# Design review of a minibinder against a TetR/AcrR family tetracycline transcriptional repressor

Target sequence: MAKIRRDEVASAALELLDVVGLDGLSTRRLAEKLGVESATLYWHFRDKSALLGEMASLVLARHHTIGVPEDIADWPVWFADNARSFRRALLAHRDGALLHAGTTPNQAEFARILPKVAYLVSAGFSESDAQMALLAAGPVHRGLRAGGAGA

Starting binder sequence: ESNDQDVVVLVMIDMYLALIIMMRRYIKNNGDDDDDDGEEEIKEMIKLIKDLLEEFIEDVEEEKEEE

This is the structural model for those sequences.
Amino acid sequence: MAKIRRDEVASAALELLDVVGLDGLSTRRLAEKLGVESATLYWHFRDKSALLGEMASLVLARHHTIGVPEDIADWPVWFADNARSFRRALLAHRDGALLHAGTTPNQAEFARILPKVAYLVSAGFSESDAQMALLAAGPVHRGLRAGGAGA
Amino acid sequence: ESNDQDVVVLVMIDMYLALIIMMRRYIKNNGDDDDDDGEEEIKEMIKLIKDLLEEFIEDVEEEKEEE
């Protein structure tokens, strides 16, 4: 039995997602793709919801990597670029936007937002306004759509 | 598929609405409505939103052509 990391499982799940779509994704099909028993996946992910959350986080880590500029005057252009970057992440995989909408953010996703909040605060926005604006572009918006049950 | 594209559209609309809300609050916090500099900032931000919407529409049309 091969030793498999969580990110390797999530990466294989994204490949499977491109083939079968979100409705066709199952831990059984994933286990078959990886050449392992379904119980092996259960050791890494308590349920499908946890797997989907890790998949969504991995998509953002791979495709939504934009940082903040040095100049606070650039904030409107930067916000537009951040929106474009997020859109590219949603489009990177089959049903990627549905995947994003159905999951809640993890700690790594929140950590990537912190510099963006700080940047907007430096540009003159309240922390509350900066967080609200990034809500539509980021993981917190996802949590609201999931209804809190998966949080 | 169209369901996934619908979610993308909704998310992008939410992001653009968030930008509009931020612009309104930014202007209220940093100046008077009668200020000429505030009017120019509003016009620049409106143009930015229009450019973003045009880019999004073009990308959706390009995706349809590739299908």

The site on the repressor was mostly helical. It ran from Asp95, Gly96, Ala97 and Leu98 at one end, through a largely nonpolar middle around Phe86, Leu90 and Ala137, to the aromatic residues Trp75, Phe79 and Phe125 at the other. Arg84, Arg87 and Asp129 added charge along the way.

The binder had 67 residues and began without a reliably predicted position on the target. All structures and binding outcomes described here came from computational prediction, and none was measured. Each mutant was made from the best design so far, called the reference, and compared with it.

1. For the L10K mutant, predicted affinity improved greatly over the starting design. Lys10, in the binder's first helix, made no lasting contact with the target, so direct contacts did not explain the gain. Possibly, exchanging a greasy leucine for a water-loving lysine helped define which side of the helix faced solvent. This mutant became the reference.

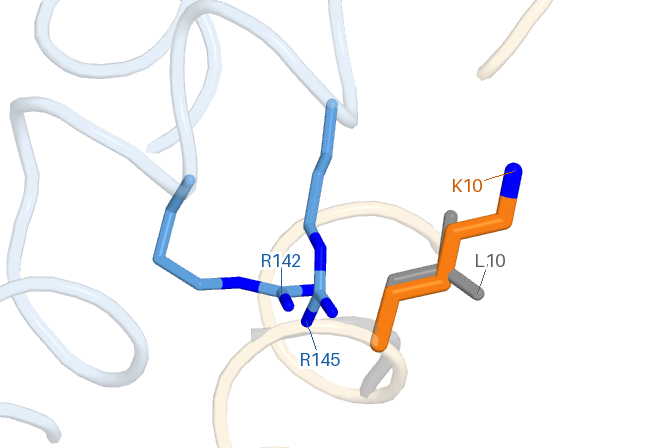
L10K with target Arg142 and Arg145; in the close-ups, the old side chain is gray, the new one orange and target residues blue. In every panel, a dashed line is a polar contact in that particular model; only those that persist from model to model count as bonds in the text.

2. Once D4Y and D59H were introduced, predicted binding became far weaker. Asp4, early in the first helix, had hydrogen bonded to the backbone of target Gly96, Ala97 and Leu98, while Asp59 in the second helix had formed a salt bridge with target Arg87. The mutant could not be placed reliably. A tyrosine ring may have been too bulky for that backbone niche, but the two replacements were not separated. Neither was kept.

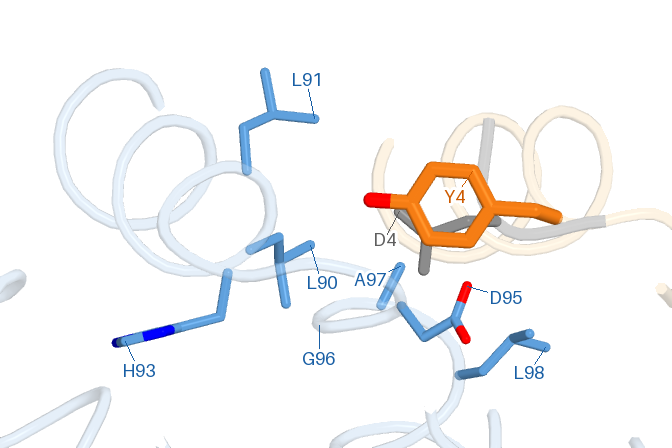
D4Y with target Asp95, Gly96, Ala97 and Leu98.

3. The mutant carrying D14Y and L48Y was predicted to be a worse binder than the reference. In the first helix, Tyr14 reached target Ala136, where Asp14 had lacked a regular partner. In the second, Tyr48 lay against target Val77 instead of Pro76 and Ala80. Binder Met15 lost target Phe86 and Ala137, although Val11 and Met45 gained contacts. The larger rings may have shifted the helices on the site, and both were dropped.

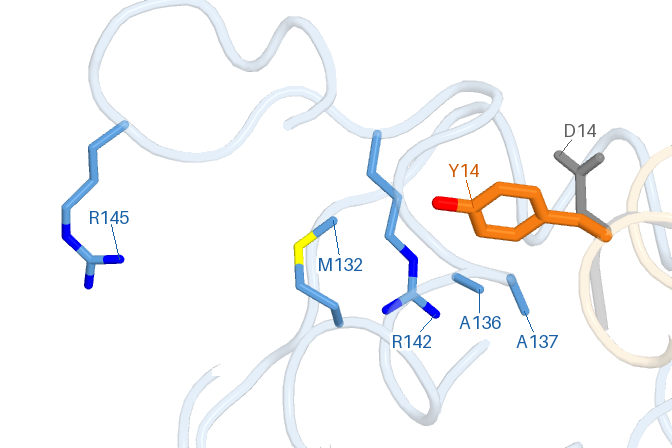
D14Y with target Met132, Ala136 and Ala137.

4. In the Y26K mutant, the modelled interaction with the target was weakened. Tyr26, late in the first helix, had rested against target Trp75 and Phe125. Lysine kept Phe125 and hydrogen bonded to the backbone of target Ala123, but gave up Trp75. Binder Met22 also left target Trp75 and Phe79. The new contacts, here and nearby, apparently did not make up for poorer coverage of the aromatic cluster, and Tyr26 stayed.

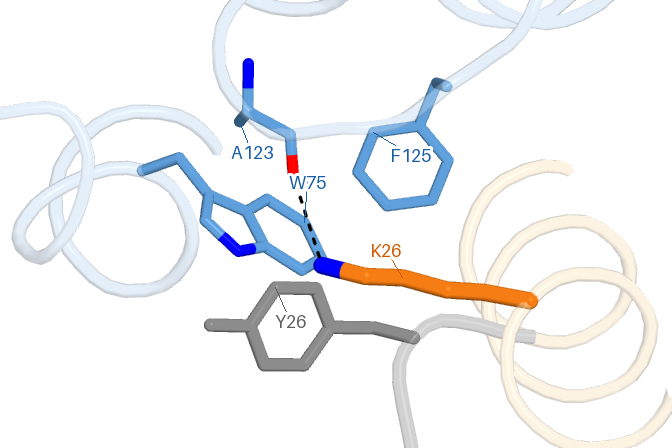
Y26K with target Trp75, Ala123 and Phe125.

5. For the V8S mutant, computed affinity declined. Val8 in the first helix had leaned on target Leu90, whereas serine only grazed target Leu91 and Ala97. A small hydroxyl side chain probably covered this nonpolar edge less well than valine's methyl groups. Binder Met12 and Met45 picked up contacts, but the reference was unchanged.

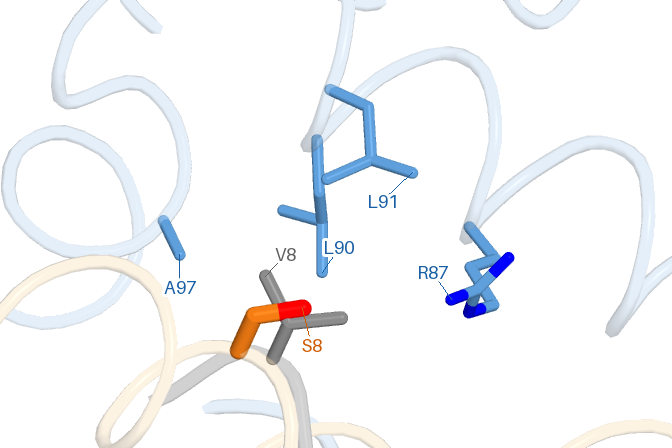
V8S with target Leu90, Leu91 and Ala97.

6. With R25H introduced, the design became a far weaker binder in the prediction. Arg25 in the first helix had formed a salt bridge with target Asp129, and histidine made a hydrogen bond to the same residue. Histidine is shorter and mostly uncharged at neutral pH, which suggested that this position needed arginine's charge, its reach, or both. Arg25 was retained.

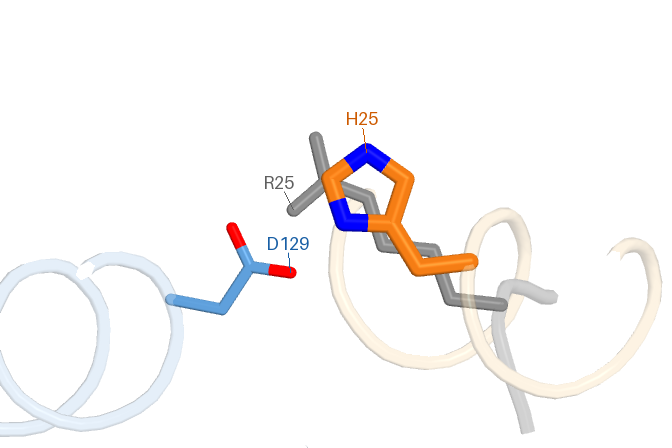
R25H with target Asp129.

7. The mutant with M15I and L52I was predicted to be about as good a binder as the reference. Ile15 in the first helix kept target Ala83 and Ala137 but lost Phe86. Ile52 in the second kept target Ala80 and traded Arg84 for Pro76, while binder Met45 gained target Trp75 and Pro76. Nonpolar side chains of similar size seemed acceptable here, at least as a pair, but they were not carried forward.

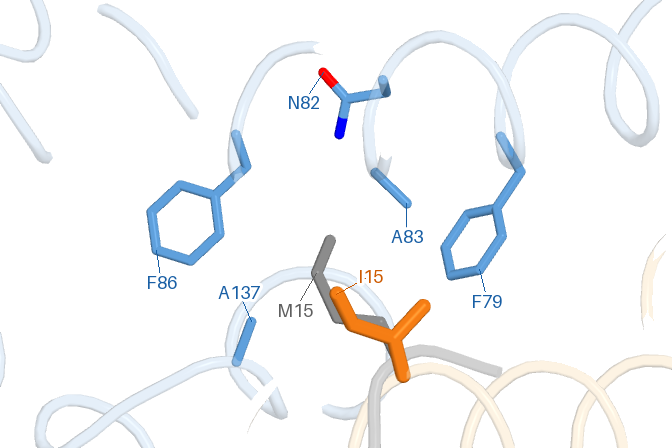
M15I with target Ala83, Phe86 and Ala137.

8. In the mutant combining D4N and V11K, both in the first helix, the predicted interaction was strengthened. Asn4 preserved the hydrogen bonds to the backbone of target Gly96, Ala97 and Leu98 while removing a negative charge beside target Asp95. Lys11 kept valine's contacts with target Phe86 and Leu90, extended to His100 and Ala101, and hydrogen bonded to His100 and the backbone of Ala137 and Gly138. Reduced repulsion, lysine's pairing of a nonpolar stem with a polar tip, or both could have helped. This mutant became the reference.

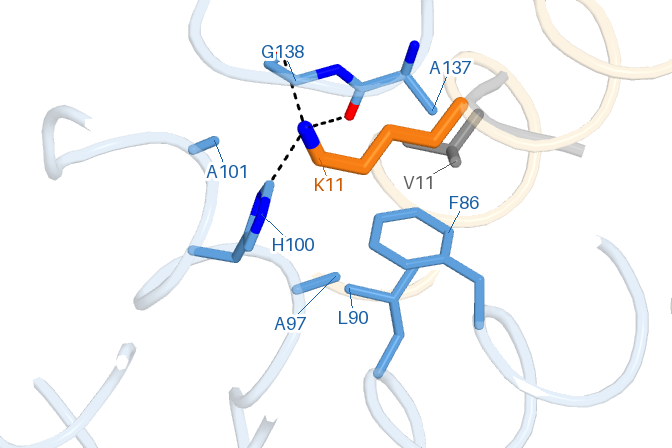
V11K with target Phe86, Leu90, His100, Ala137 and Gly138.

9. For the K11Q and L52F mutant, predicted affinity fell steeply. Gln11 touched only target Phe86 and made none of lysine's hydrogen bonds. Phe52 kept target Ala80 but lost Arg84, and binder Met22 came away from target Trp75 and Phe79. Glutamine's shorter, neutral side chain or phenylalanine's bulk could each have contributed. Both were discarded.

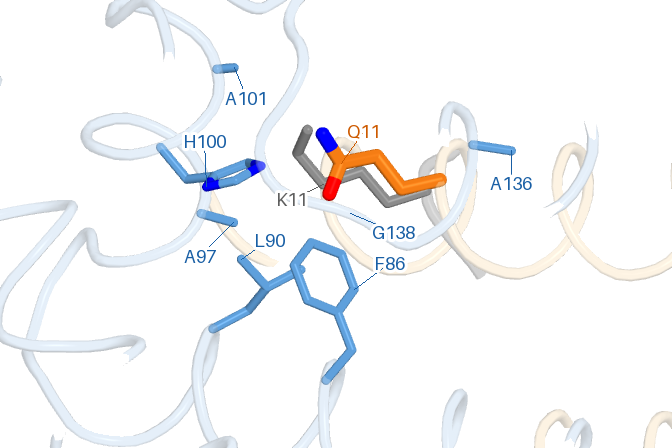
K11Q with target Phe86, Leu90, His100 and Ala101.

10. Once L52Q and E55D were introduced into the second helix, modelled binding became much weaker. Gln52 stayed against target Ala80 and hydrogen bonded to Arg84, but Asp55 lost the salt bridge that Glu55 had made with that arginine. Contacts also rearranged along the first helix. Aspartate, a carbon shorter, probably could not span the gap, and glutamine may have suited the alanine surface less well than leucine. The reference stood.

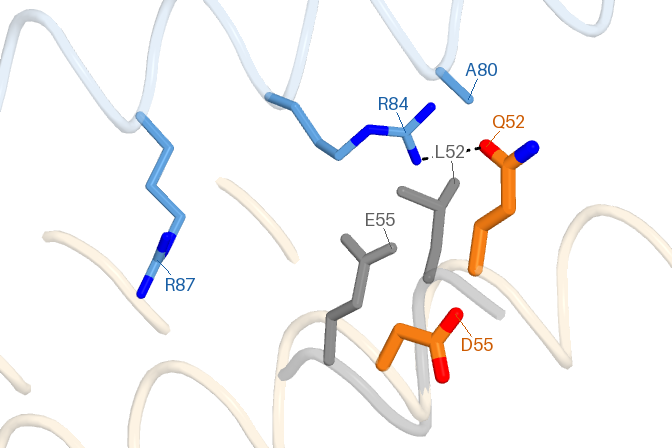
L52Q and E55D with target Ala80, Arg84 and Arg87.

11. The N4T mutant was predicted to be a far worse binder than the reference. Asn4 had nestled against target Asp95, Ala97 and Leu98 and bonded to the backbone there, whereas with threonine the binder had no dependable placement. Although polar, threonine branches close to the main chain and likely could not reproduce the hydrogen bonding geometry shared by asparagine and aspartate. Asn4 stayed.

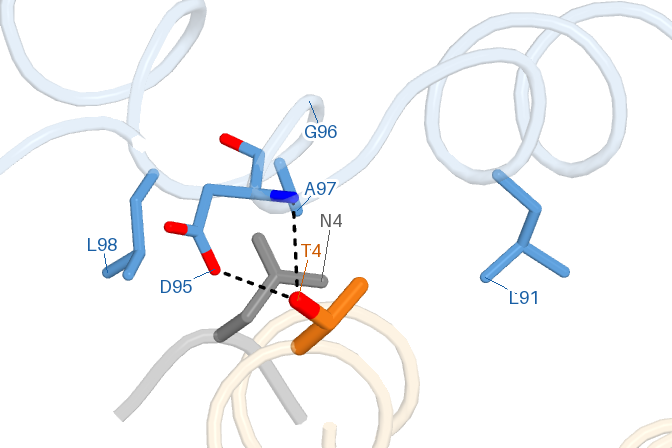
N4T with target Asp95, Gly96, Ala97 and Leu98.

12. In the S2N mutant, the computed interaction was essentially preserved. Ser2, in the loop before the first helix, had only brushed target Leu98, and asparagine found no consistent partner. The position appeared to contribute little with either side chain, and the reference kept serine.

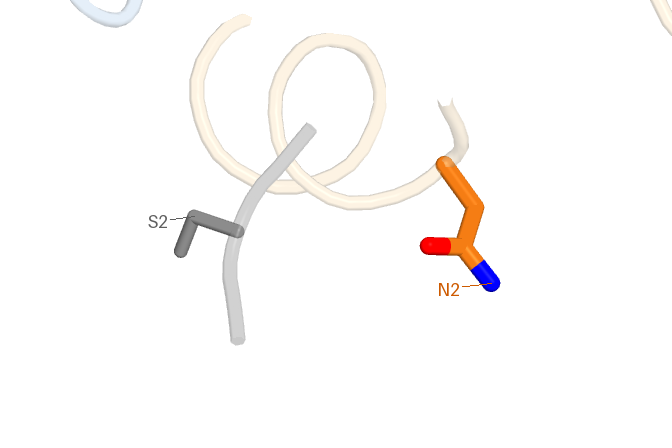
S2N, with the old binder laid onto the new pose and no target residue near enough to be drawn.

13. For the V7Y and L19Q mutant, expected affinity dropped sharply. In the first helix, Val7 had sat against target Ala97 and Leu98, and Leu19 against target Phe79. No trustworthy arrangement emerged for the mutant, leaving no new contacts to examine. Crowding by tyrosine and a polar amide facing a nonpolar ring were both plausible causes. Neither replacement was kept.

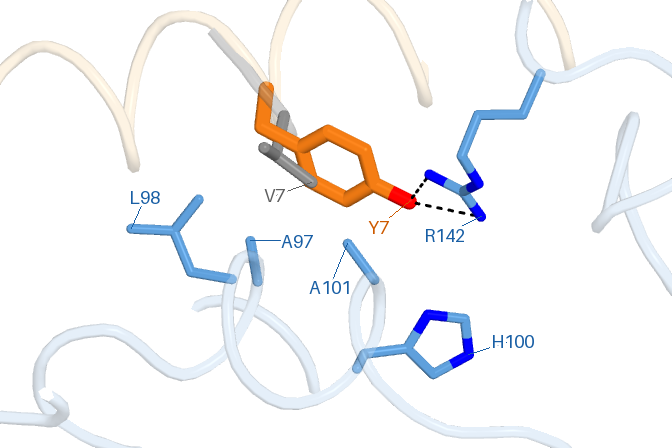
V7Y with target Ala97, Leu98, His100 and Ala101.

14. Once L48V and D59N were introduced into the second helix, the design was predicted to bind more tightly. Val48 retained target Pro76 and Val77 but no longer reached Ala80. Asn59 lay against target Arg87 without aspartate's salt bridge. These contacts did not readily explain the gain, though a smaller residue at binder position 48 may have let the helix settle better. Both replacements passed into the reference, with neither tested alone.

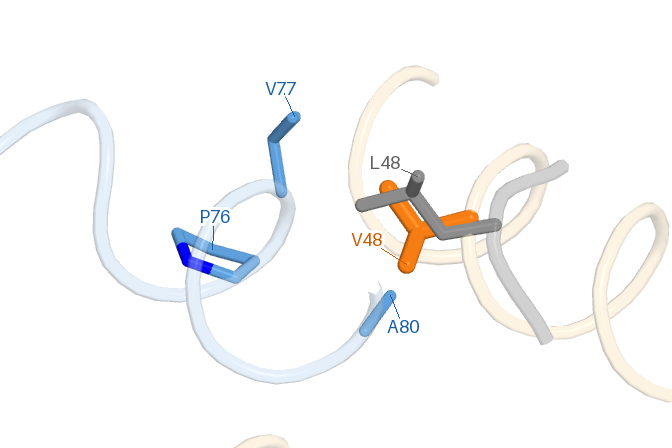
L48V with target Pro76, Val77 and Ala80.

15. The M22Y mutant was computed to be a much worse binder than the reference. Met22 in the first helix had fitted among target Trp75, Phe79, Leu120, Phe125 and Ala133. Tyrosine touched target Trp75, Gly124 and Phe125, and neighbouring binder Tyr26 lost its aromatic partners. Despite new contacts elsewhere, a rigid ring seemed unable to fill the hollow that flexible methionine had occupied. Met22 was retained.

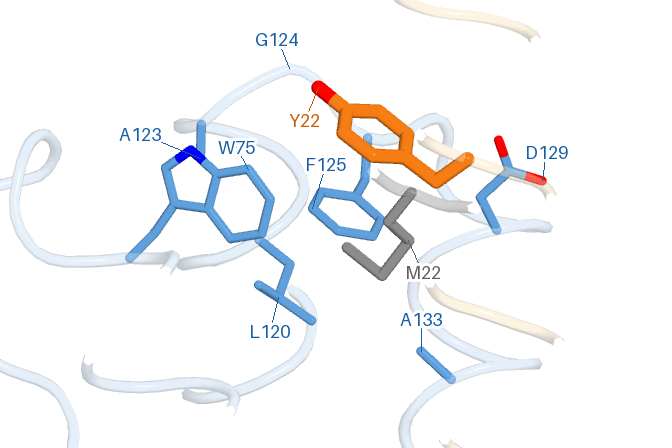
M22Y with target Trp75, Leu120, Gly124, Phe125 and Ala133.

16. In the Y26M mutant, the predicted interaction was greatly weakened. Methionine met target Gly124 and Phe125 but, like lysine before it, missed Trp75. Farther away, binder Lys11 lost target Phe86 and Leu90, and binder Met15 lost target Ala137. Nonpolar character alone was apparently insufficient, and the tyrosine ring may have helped seat the whole helix. The replacement was dropped.

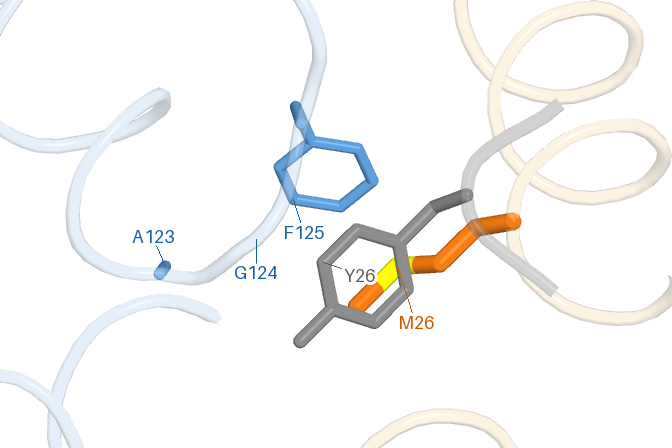
Y26M, with the old binder laid onto the new pose, beside target Ala123, Gly124 and Phe125.

The best design was mutant 14, which carried D4N, L10K, V11K, L48V and D59N. It was predicted to bind far better than the starting design, with a confidently modelled interface.

Final binder sequence: ESNNQDVVVKKMIDMYLALIIMMRRYIKNNGDDDDDDGEEEIKEMIKVIKDLLEEFIENVEEEKEEE

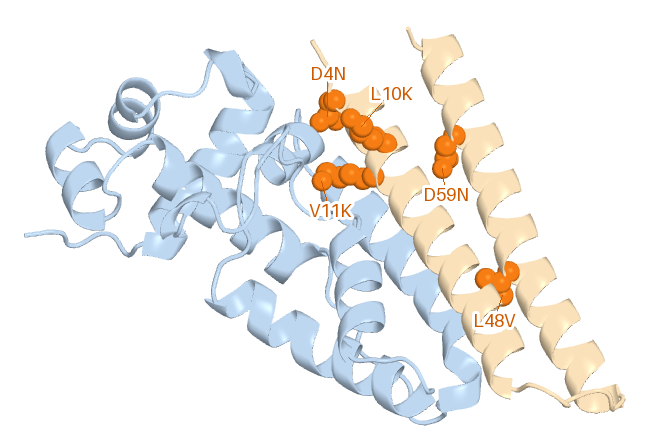
The final complex, with the target pale blue, the binder pale orange and side chains that differ from the start as orange spheres.

Against this target, the predictions favored a first helix anchored at both ends and in the middle. Binder position 4 called for asparagine or aspartate to bond to the target backbone from Gly96 to Leu98. Lysine at position 11, introduced together with Asn4, crossed target Phe86 and Leu90 to reach His100. At the far end, flexible Met22 and aromatic Tyr26 covered target Trp75 and Phe125, while binder Arg25 paired with target Asp129. The better designs kept moderately sized nonpolar side chains at binder positions 7, 8, 15 and 19, and lysine instead of leucine at position 10.

On the second helix, the predictions favored compact aliphatic residues at positions 48 and 52, facing target Pro76, Val77 and Ala80. Binder Glu55 and Glu63 formed salt bridges with target Arg84 and Arg87 respectively, and position 59 did not need a charge. The clearest things to avoid in the binder, each tested alone, were threonine at 4, serine at 8, tyrosine at 22, histidine at 25, and lysine or methionine at 26. New aromatic rings at 4, 7, 14, 48, 52 or 59, glutamine at 11, 19 or 52, and aspartate at 55 also accompanied weaker predicted binding, but were only seen in paired replacements.